# Mutational steps in a minibinder designed against a DUF2019 domain-containing protein

The target is a DUF2019 domain-containing protein from Thermogutta sp.

Target sequence: MEINDLEKLVQDYRTAALQTGLWNDAENANQAHDRLHKLYKILRTTPEGQEAISRLMADSDPYVRLWAASHSLFWKPDDARKVLEQIAACGGLLGFDAEMVLKEFDAGRLTFDY

Starting binder sequence: PSEEAVKEMEKIVNDPNNPKWLRIKEDMKKVVEEYREKHPDPAGIDFDKILKIVKKRLGDLYTEDELYLIGVLVLKLNKLPPVN

A model of the two together, with the target as the first chain:
């Protein structure tokens, strides 16, 4: 994967992850998730794409961290769990999302192969 | 949904000690569990089917705007933990 293509895909991933934080409209929420999922499916296929997602676990935006950690569970589980636990400890809706991701992962039900 | 309903729901879901948030959280868990039992295929998570379950379980507990917004939150949550 060329560096310019990777940088664009990662930026688009970050933007889509941010947009999943908007929740007042089912169409907008669905579109943001679909864009994010497609970008994740591309990025996950190479080590450099996986690493680019995993670096976003340190992002300033909590929705970006939530998604980056959720995806990274499948190649950096120890690091990703720590991030999700930190998010879960904050409570509220975002904390609930992180708690549910961890619960589904621990139960063996979490998958992004769709 | 109205702008006012969205703003009110945001206040509720971001207050971890609000009894209404605690109730919504438990209700969302039940809706997610039922949706996943009835629709194990991860392809095409369907908001109309989510909303049907939300209205069935919660219709007497929340306003129409709140039911819609809970449905959107469940839609978002279901996309995180799809079926195996």
């Amino acid at each position: 994967m060329e560096i310019n293509d990777l940088e664009k895909l990662v930026q688009d991933y970050r933007t889509a992850a941010l947009q999943t934080g908007l929740w007042n409209d089912a169409e907008n929420a669905n579109q943001a998730h679909d864009r994010l999922h497609k970008l994740y499916k591309i990025l996950r296929t190479t080590p450099e794409g996986q690493e680019a997602i995993s670096r976003l676990m340190a992002d300033s935006d909590p929705y970006v961290r939530l998604w980056a950690a959720s995806h990274s569970l499948f190649w950096k589980p120890d690091d990703a769990r720590k991030v999700l636990e930190q998010i879960a400890a904050c409570g509220g809706l975002l904390g609930f999302d992180a708690e549910m991701v961890l619960k589904e992962f621990d139960a063996g039900r979490l998958t992004f192969d769709y | 949904p109205s702008e006012e309903a969205v703003k009110e729901m945001e206040k509720i879901v971001n207050d971890p000690n609000n009894p209404k948030w605690l109730r919504i959280k438990e209700d969302m868990k039940k809706v997610v569990e039922e949706y996943r039992e009835k629709h194990p295929d991860p392809a095409g998570i369907d908001f109309d089917k989510i909303l049907k379950i939300v209205k069935k379980r919660l219709g007497d507990l929340y306003t129409e705007d709140e039911l819609y917004l809970i449905g959107v939150l469940v839609l978002k949550l279901n996309k995180l933990p799809p079926v195996n």

All structures and binding effects described here are computed, and none has been tested experimentally.

## 1. Leu77Tyr

With Leu77Tyr in helix 4, the binder plausibly binds worse in the model than the parent sequence (the best design so far), which is retained. Leucine rests against target Phe96 and Asp97, whereas tyrosine keeps Phe96 and trades Asp97 for Met100. Binder Asn14 gains a hydrogen bond to the backbone of target Leu93, but binder Trp21 loses that leucine, suggesting that the larger ring shifts the neighboring packing.

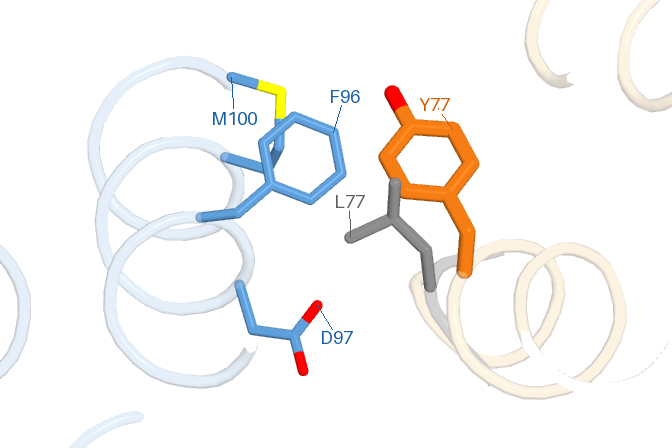
Leu77Tyr beside target Phe96, Asp97 and Met100, with the old side chain gray, the new one orange and target residues blue. These views use one predicted model apiece and draw its polar contacts as dashes; the text counts only contacts that most of the models share.

## 2. Pro1Phe/Val6Leu/Phe47Met

The binder with Pro1Phe/Val6Leu/Phe47Met is a weaker predicted hit than the parent sequence and is dropped. In the parent, N-terminal Pro1 grazes target Asn24, Val6 in helix 1 grazes Trp23 and Asn24, and Phe47 in helix 3 covers Ala26. The variant cannot be placed reliably on the target, so its contacts offer no explanation.

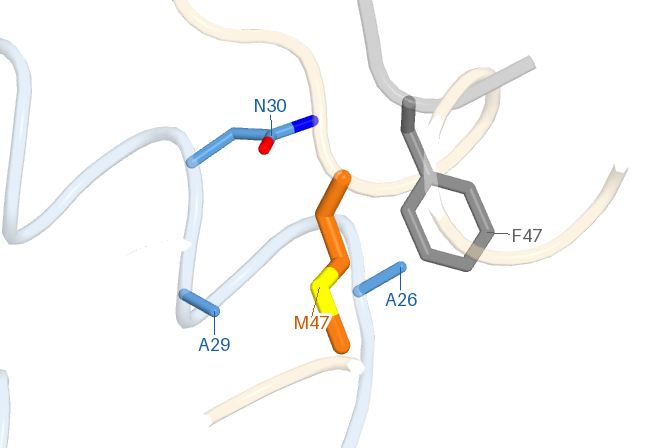
Phe47Met near target Ala26, Ala29 and Asn30.

## 3. Leu69Met

Judged against the parent sequence, Leu69Met confers diminished predicted binding and is not kept. This helix 4 leucine only brushes target Trp23, while methionine makes fuller contact. The added contact does not explain the loss, although ordering a more flexible side chain may carry a cost.

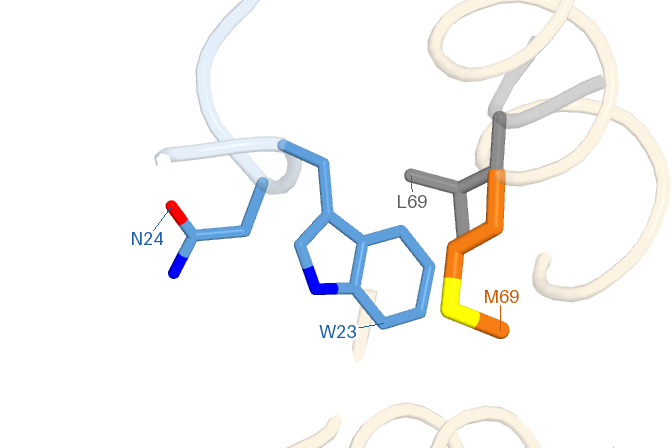
Leu69Met near target Trp23 and Asn24.

## 4. Met9Phe/Glu10Lys/Lys52Glu

Carrying Met9Phe/Glu10Lys/Lys52Glu, the design is expected to be a weaker binder, and the parent sequence stands. Positions 9 and 10 in helix 1 touch target Trp23 before and after, and position 52 in helix 3 has no persistent contact in either form. Elsewhere, binder Leu75 leaves target Ala26 and binder Pro82 leaves target Tyr114. The binder may sit slightly differently, but no single mutation can be blamed.

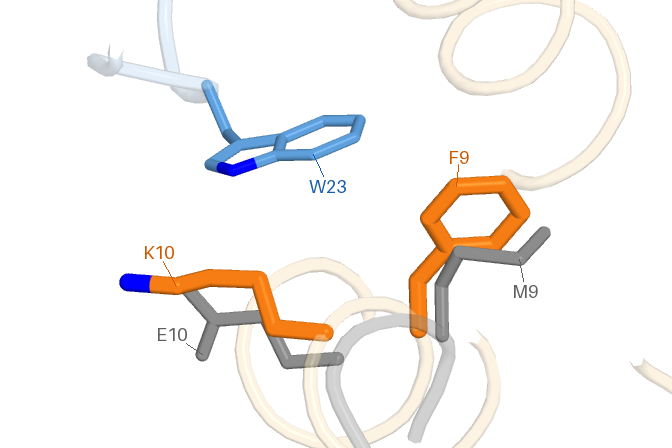
Met9Phe and Glu10Lys beside target Trp23.

## 5. Leu75Phe

The predicted affinity conferred by Leu75Phe trails that of the parent sequence, so leucine stays. From helix 4, leucine spans target Ala26 and Asn30, whereas phenylalanine reaches only Asn30. A rigid ring may fit poorly against this stretch of target helix.

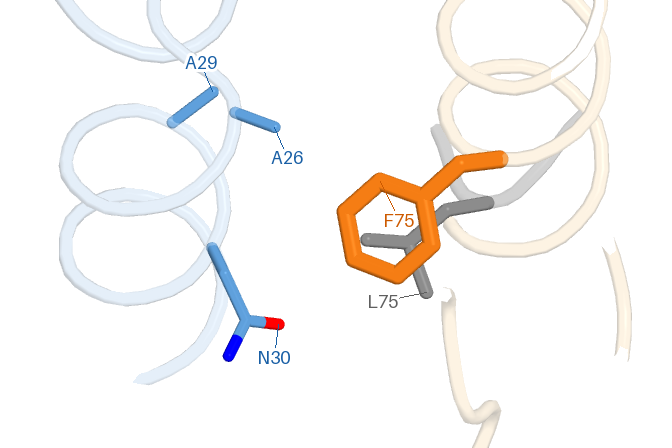
Leu75Phe near target Ala26, Ala29 and Asn30.

## 6. Leu80His

Variant Leu80His shows a loss in computed affinity and is discarded. Leu80, in helix 4, has no stable target contact, while histidine meets target Trp67 and Val101 and hydrogen-bonds to Asp97. Binder Lys79 also reaches Trp67, but binder Trp21 and Pro82 lose target Leu93 and Tyr114, respectively. These losses, or the cost of placing a polar ring among hydrophobic groups, may outweigh the gains.

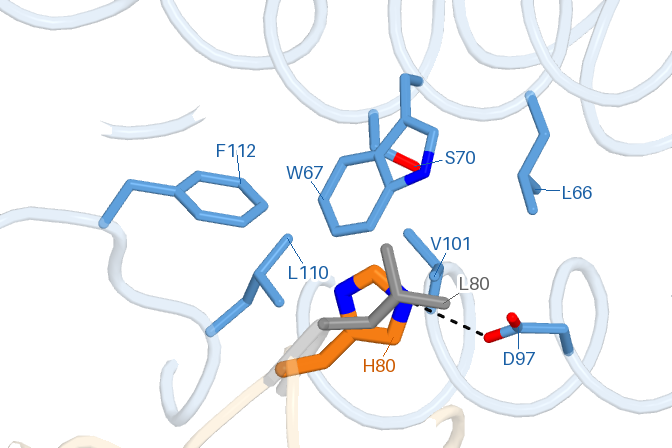
Leu80His among target Leu66, Trp67, Ser70, Asp97, Val101, Leu110 and Phe112.

## 7. Leu69Tyr

With Leu69Tyr in place, the binder is predicted to bind worse, and the parent sequence is unchanged. Leucine lies at the edge of target Trp23, and the tyrosine variant yields no dependable binding geometry. Together with step 3, this suggests that the position prefers leucine to longer side chains.

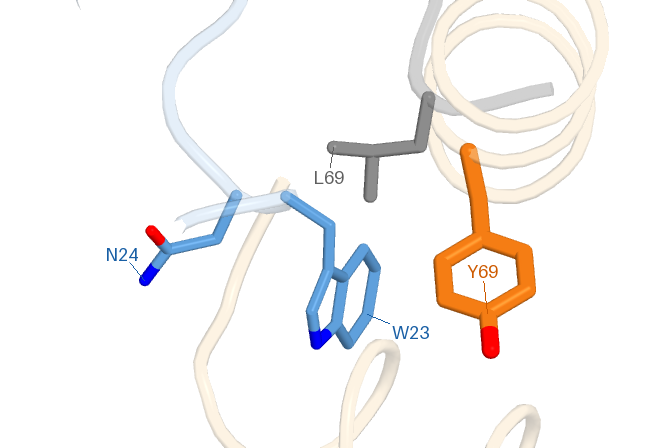
Leu69Tyr near target Trp23 and Asn24.

## 8. Leu75Val

The binder with Leu75Val is a weaker predicted hit than the parent sequence and is set aside. Its placement is uncertain, so the fate of leucine's contacts with target Ala26 and Asn30 is unknown. Valine is β-branched and generally less suited to helices, which may matter in helix 4.

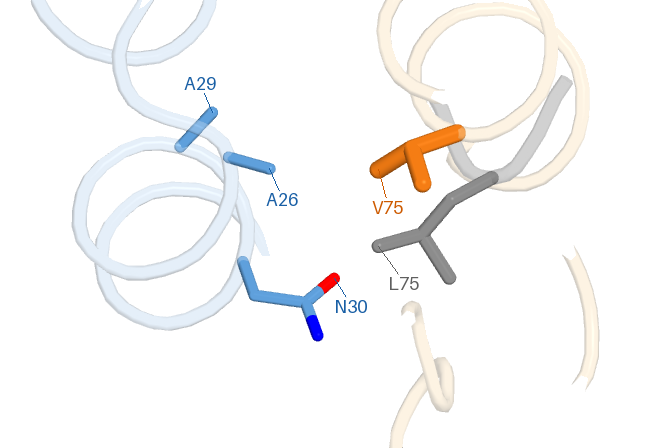
Leu75Val near target Ala26, Ala29 and Asn30.

## 9. Pro1Phe

Relative to the parent sequence, Pro1Phe alone confers greatly diminished predicted binding and is rejected. The terminal proline only skims target Asn24, and the variant has no reliable modeled position. So marginal a contact does not explain so large a loss. The mutation may also have contributed to the outcome of step 2.

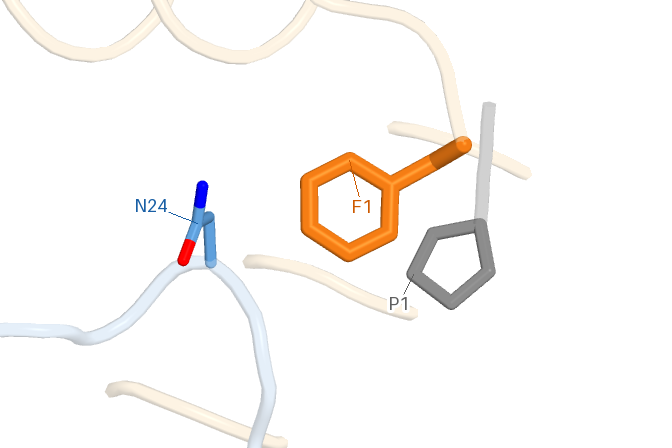
Pro1Phe near target Asn24.

## 10. Val72Lys

Carrying Val72Lys, the design is probably a weaker binder according to the prediction, and valine is retained. Val72, in helix 4, sits against the nonpolar side chains of target Trp23 and Ala26. The lysine variant cannot be positioned with confidence, but a long, charged residue would plausibly be hard to accommodate there.

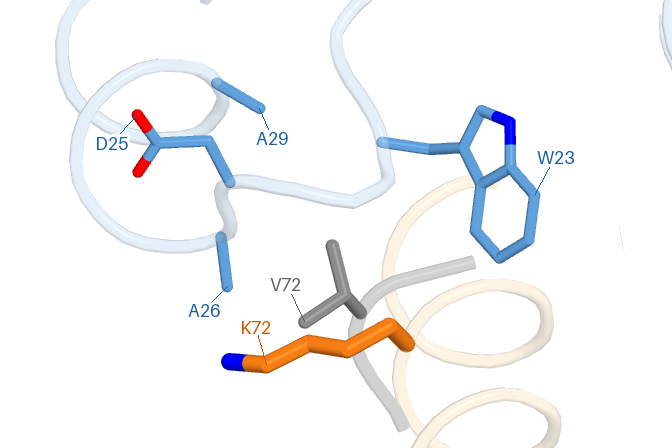
Val72Lys near target Trp23, Asp25, Ala26 and Ala29.

## 11. Leu73Trp

The predicted affinity conferred by Leu73Trp far exceeds that of the parent sequence, and the variant becomes the new parent. In helix 4, leucine bridges target Trp23 and Leu93, whereas tryptophan touches only Leu93. Binder Met9, Glu10 and Val72 also lose Trp23. In exchange, binder Lys76 hydrogen-bonds to the Trp23 backbone, and binder Tyr68 and Val72 meet target Asp25 and Asn24, respectively. The bulky indole appears to reseat the binder against this target loop, although the contacts do not clearly account for the size of the gain.

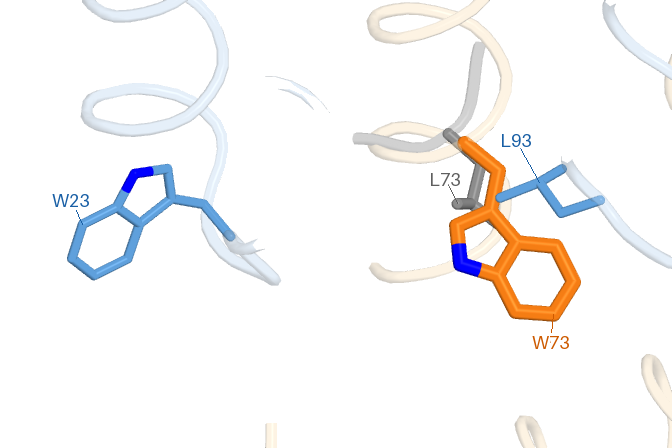
Leu73Trp with target Trp23 and Leu93.

## 12. Arg36Lys/Leu77Lys/Pro82Ala

Variant Arg36Lys/Leu77Lys/Pro82Ala shows a large loss in predicted affinity and is not carried forward. Arg36, in helix 2, forms a salt bridge with target Glu104 while lying near the like charge of Arg109, and lysine makes no lasting contact. Lys77 pairs with target Asp97 and touches Met100 but gives up leucine's contact with Phe96. Loop position 82 is unengaged before and after.

Binder Lys25 gains a salt bridge to target Glu99, while the Lys76 hydrogen bond from step 11 disappears. The new ion pairs seem unable to offset the lost interactions, though the mutations cannot be judged separately.

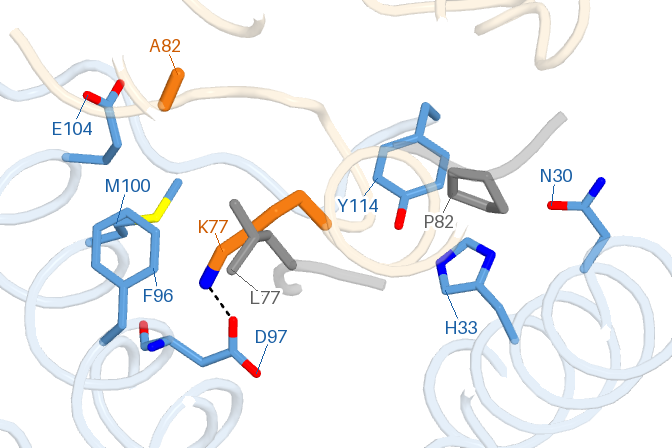
Leu77Lys and Pro82Ala with target Asn30, His33, Phe96, Asp97, Met100, Glu104 and Tyr114.

## 13. Pro42Val

With Pro42Val in place, the binder plausibly binds worse in the model, so proline stays. Pro42, in the loop between helices 2 and 3, lightly touches target Tyr114, and valine has no consistent contact. Proline's restriction of the loop backbone may matter more than this small interaction.

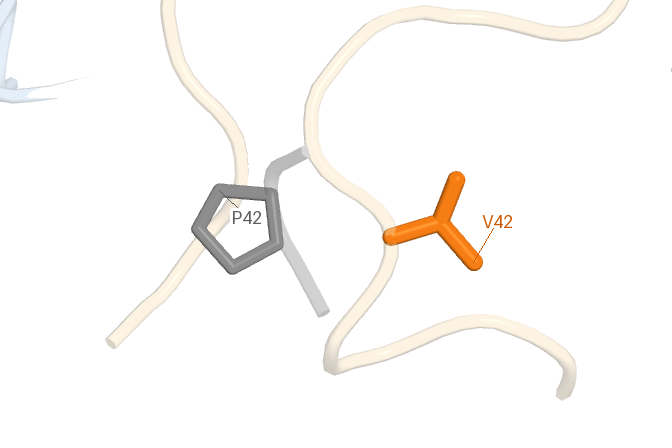
Pro42Val, with the old binder overlaid on the new pose and no target residue close enough to be drawn.

## 14. Pro81Thr

The binder with Pro81Thr is a far stronger predicted hit and replaces the parent sequence. Just beyond helix 4, proline leans on target Tyr114, whereas threonine lies against Met100, Val101 and Glu104. Binder Leu80 now engages target Leu66 and Asp97, and binder Pro82 forms a backbone-to-backbone hydrogen bond with target Thr111. Binder Arg36 is also no longer close to the like charge of target Arg109.

Removing the proline ring probably lets the C-terminal tail settle along the target. This apparently outweighs the loss of the Tyr68 contact and Lys76 hydrogen bond gained in step 11.

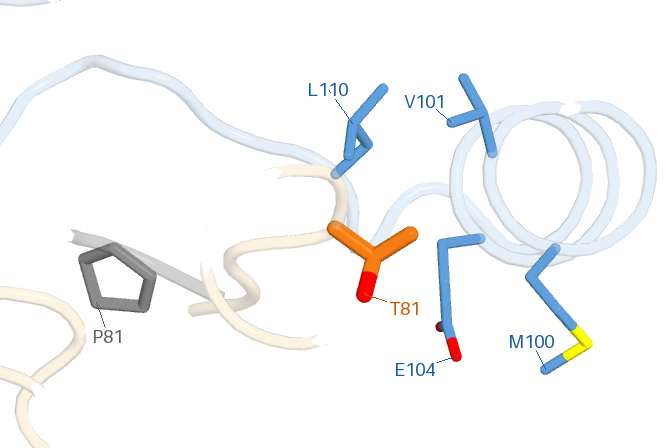
Pro81Thr near target Met100, Val101, Glu104 and Leu110, with the old binder overlaid on the new pose.

## 15. Lys29Met

Judged against the parent sequence, Lys29Met confers essentially no change in predicted binding and is not adopted. Both residues reach from helix 2 to target Phe96 and Met100, and binder Ala43 gains a contact with target Tyr114. The aliphatic part of lysine probably already supplies the packing that methionine offers.

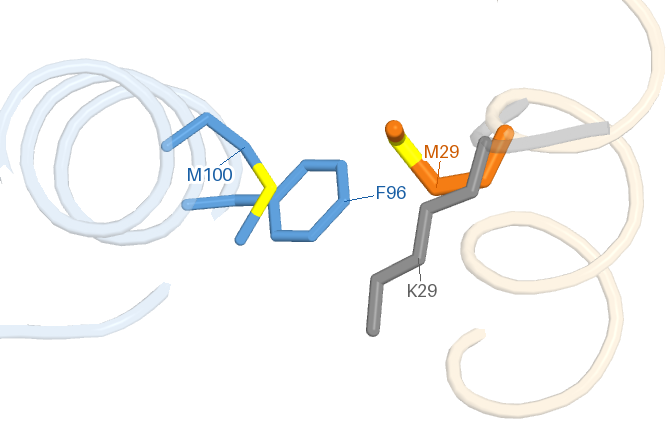
Lys29Met beside target Phe96 and Met100.

## 16. Leu75Ser

Carrying Leu75Ser, the design is expected to bind about as well as the parent sequence, which is kept. Leucine contacts target Ala26, while serine only grazes Asn30. Binder Val72 also loses Ala26, and binder Tyr68 loses its hydrogen bond to that residue's backbone. The contacts do not explain this tolerance. Phenylalanine and valine were tried in an earlier parent, so the newly engaged tail may have made position 75 less important.

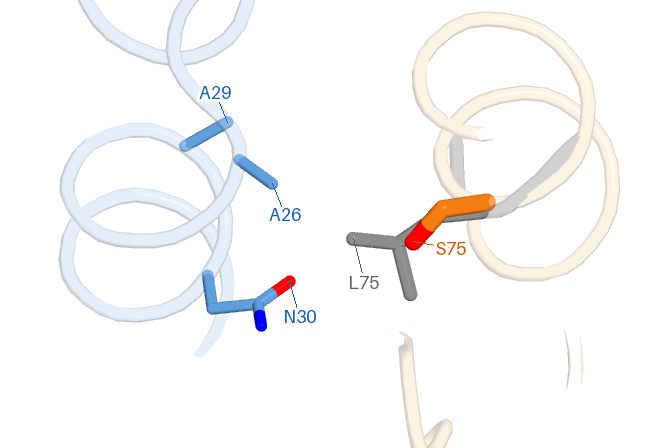
Leu75Ser near target Ala26, Ala29 and Asn30.

## 17. Met28Leu/Trp73Leu/Asn78Leu

The predicted affinity conferred by Met28Leu/Trp73Leu/Asn78Leu exceeds that of the parent sequence, and all three mutations are carried forward. Position 28 in helix 2 keeps its contact with target Phe96, and position 78 in helix 4 has no sustained contact as either residue. Leu73, which reverses step 11, again bridges target Trp23 and Leu93. Binder Met9 regains Trp23, and binder Val13 touches Leu93 and forms a backbone hydrogen bond with it. Binder Lys79 loses packing against target Asn30, as does binder Thr81 against target Glu104.

Closer seating of helix 1 may underlie the gain, but no mutation is isolated. Tryptophan at position 73 is evidently dispensable in this background.

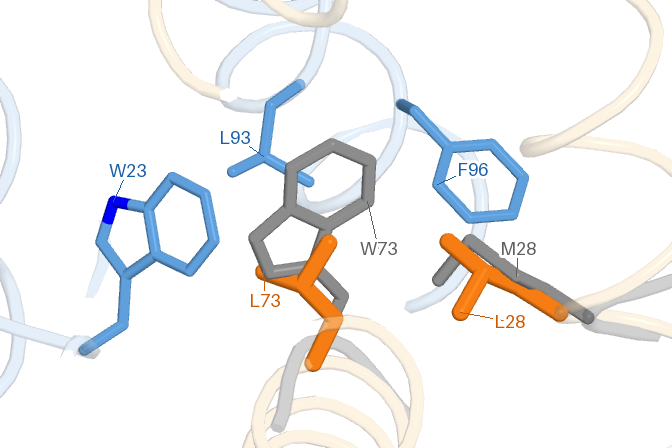
Trp73Leu and Met28Leu with target Trp23, Leu93 and Phe96.

## 18. Leu80Ile

Variant Leu80Ile shows about the same computed affinity as the parent sequence, and leucine is retained. Both isomers nestle against target Leu66, Trp67 and Val101, and only leucine also touches Asp97. The hydrophobic contacts appear to matter more than the exact branching.

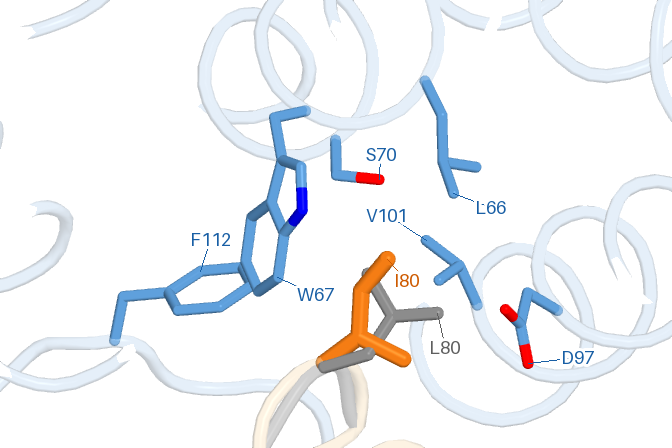
Leu80Ile among target Leu66, Trp67, Ser70, Asp97, Val101 and Phe112.

## 19. Val83Ile

With Val83Ile in place, the binder is predicted to bind much as before, and the parent sequence stands. Either tail residue lies against target Glu104 and Arg109, presumably along their aliphatic portions. The extra carbon finds no new partner.

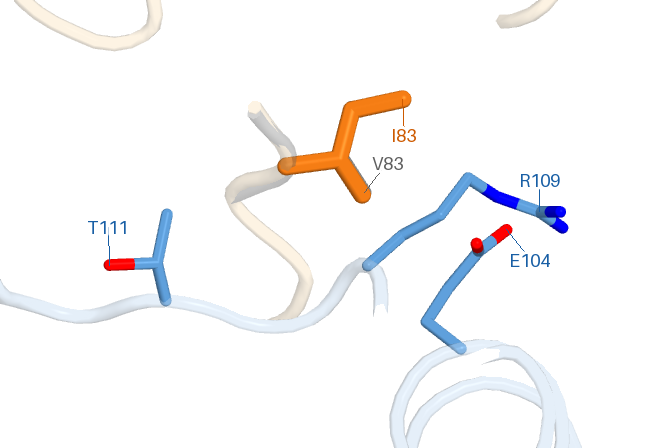
Val83Ile near target Glu104, Arg109 and Thr111.

## Final design and target preferences

The best design comes from step 17 and differs from the start by Met28Leu/Asn78Leu/Pro81Thr. It has a confidently modeled interface and far better predicted binding than the starting binder.

Final binder sequence: PSEEAVKEMEKIVNDPNNPKWLRIKEDLKKVVEEYREKHPDPAGIDFDKILKIVKKRLGDLYTEDELYLIGVLVLKLLKLTPVN

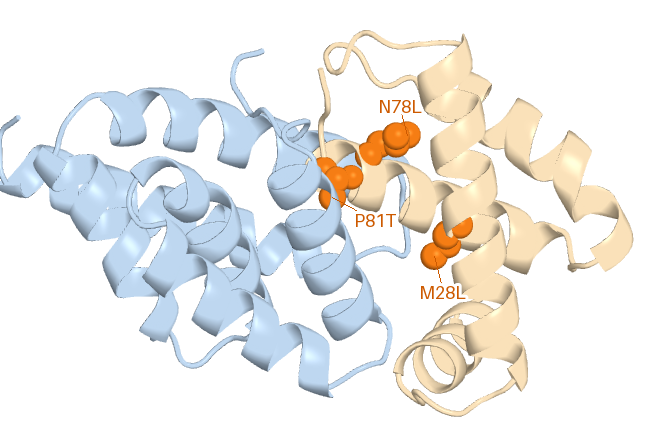
The final complex, with the target pale blue, the binder pale orange and side chains that differ from the start as orange spheres.

The predictions favor largely nonpolar coverage of target Trp23, Ala26, Leu93 and Phe96. Binder Met9, Leu69 and Leu73 surround Trp23, while Phe47, Val72 and Leu75 cover Ala26. Val13 and Leu73 meet Leu93, and Trp21, Leu28, Leu77 and the aliphatic stems of Lys25 and Lys29 enclose Phe96. Methionine serves equally at position 29, and the preference for leucine or tryptophan at 73 appears to depend on the surrounding sequence.

They also favor a binder tail that lies along the target. Leucine or isoleucine at position 80 suits target Leu66, Trp67 and Val101, and threonine at 81 is strongly preferred to proline. Binder Pro82 and Asn84 form backbone hydrogen bonds with target Thr111 and Arg109, respectively, and position 83 accepts valine or isoleucine. The final model also contains salt bridges from binder Arg36 to target Glu104 and from binder Lys79 to target Asp34, whose individual contributions are untested.

In the backgrounds tried, the predictions disfavor aromatic residues at binder positions 1, 69, 75 and 77, as well as methionine at 69, lysine at 72, valine at 75, histidine at 80 and valine in place of Pro42. An added contact or ion pair does not by itself improve predicted binding, particularly when existing packing is lost.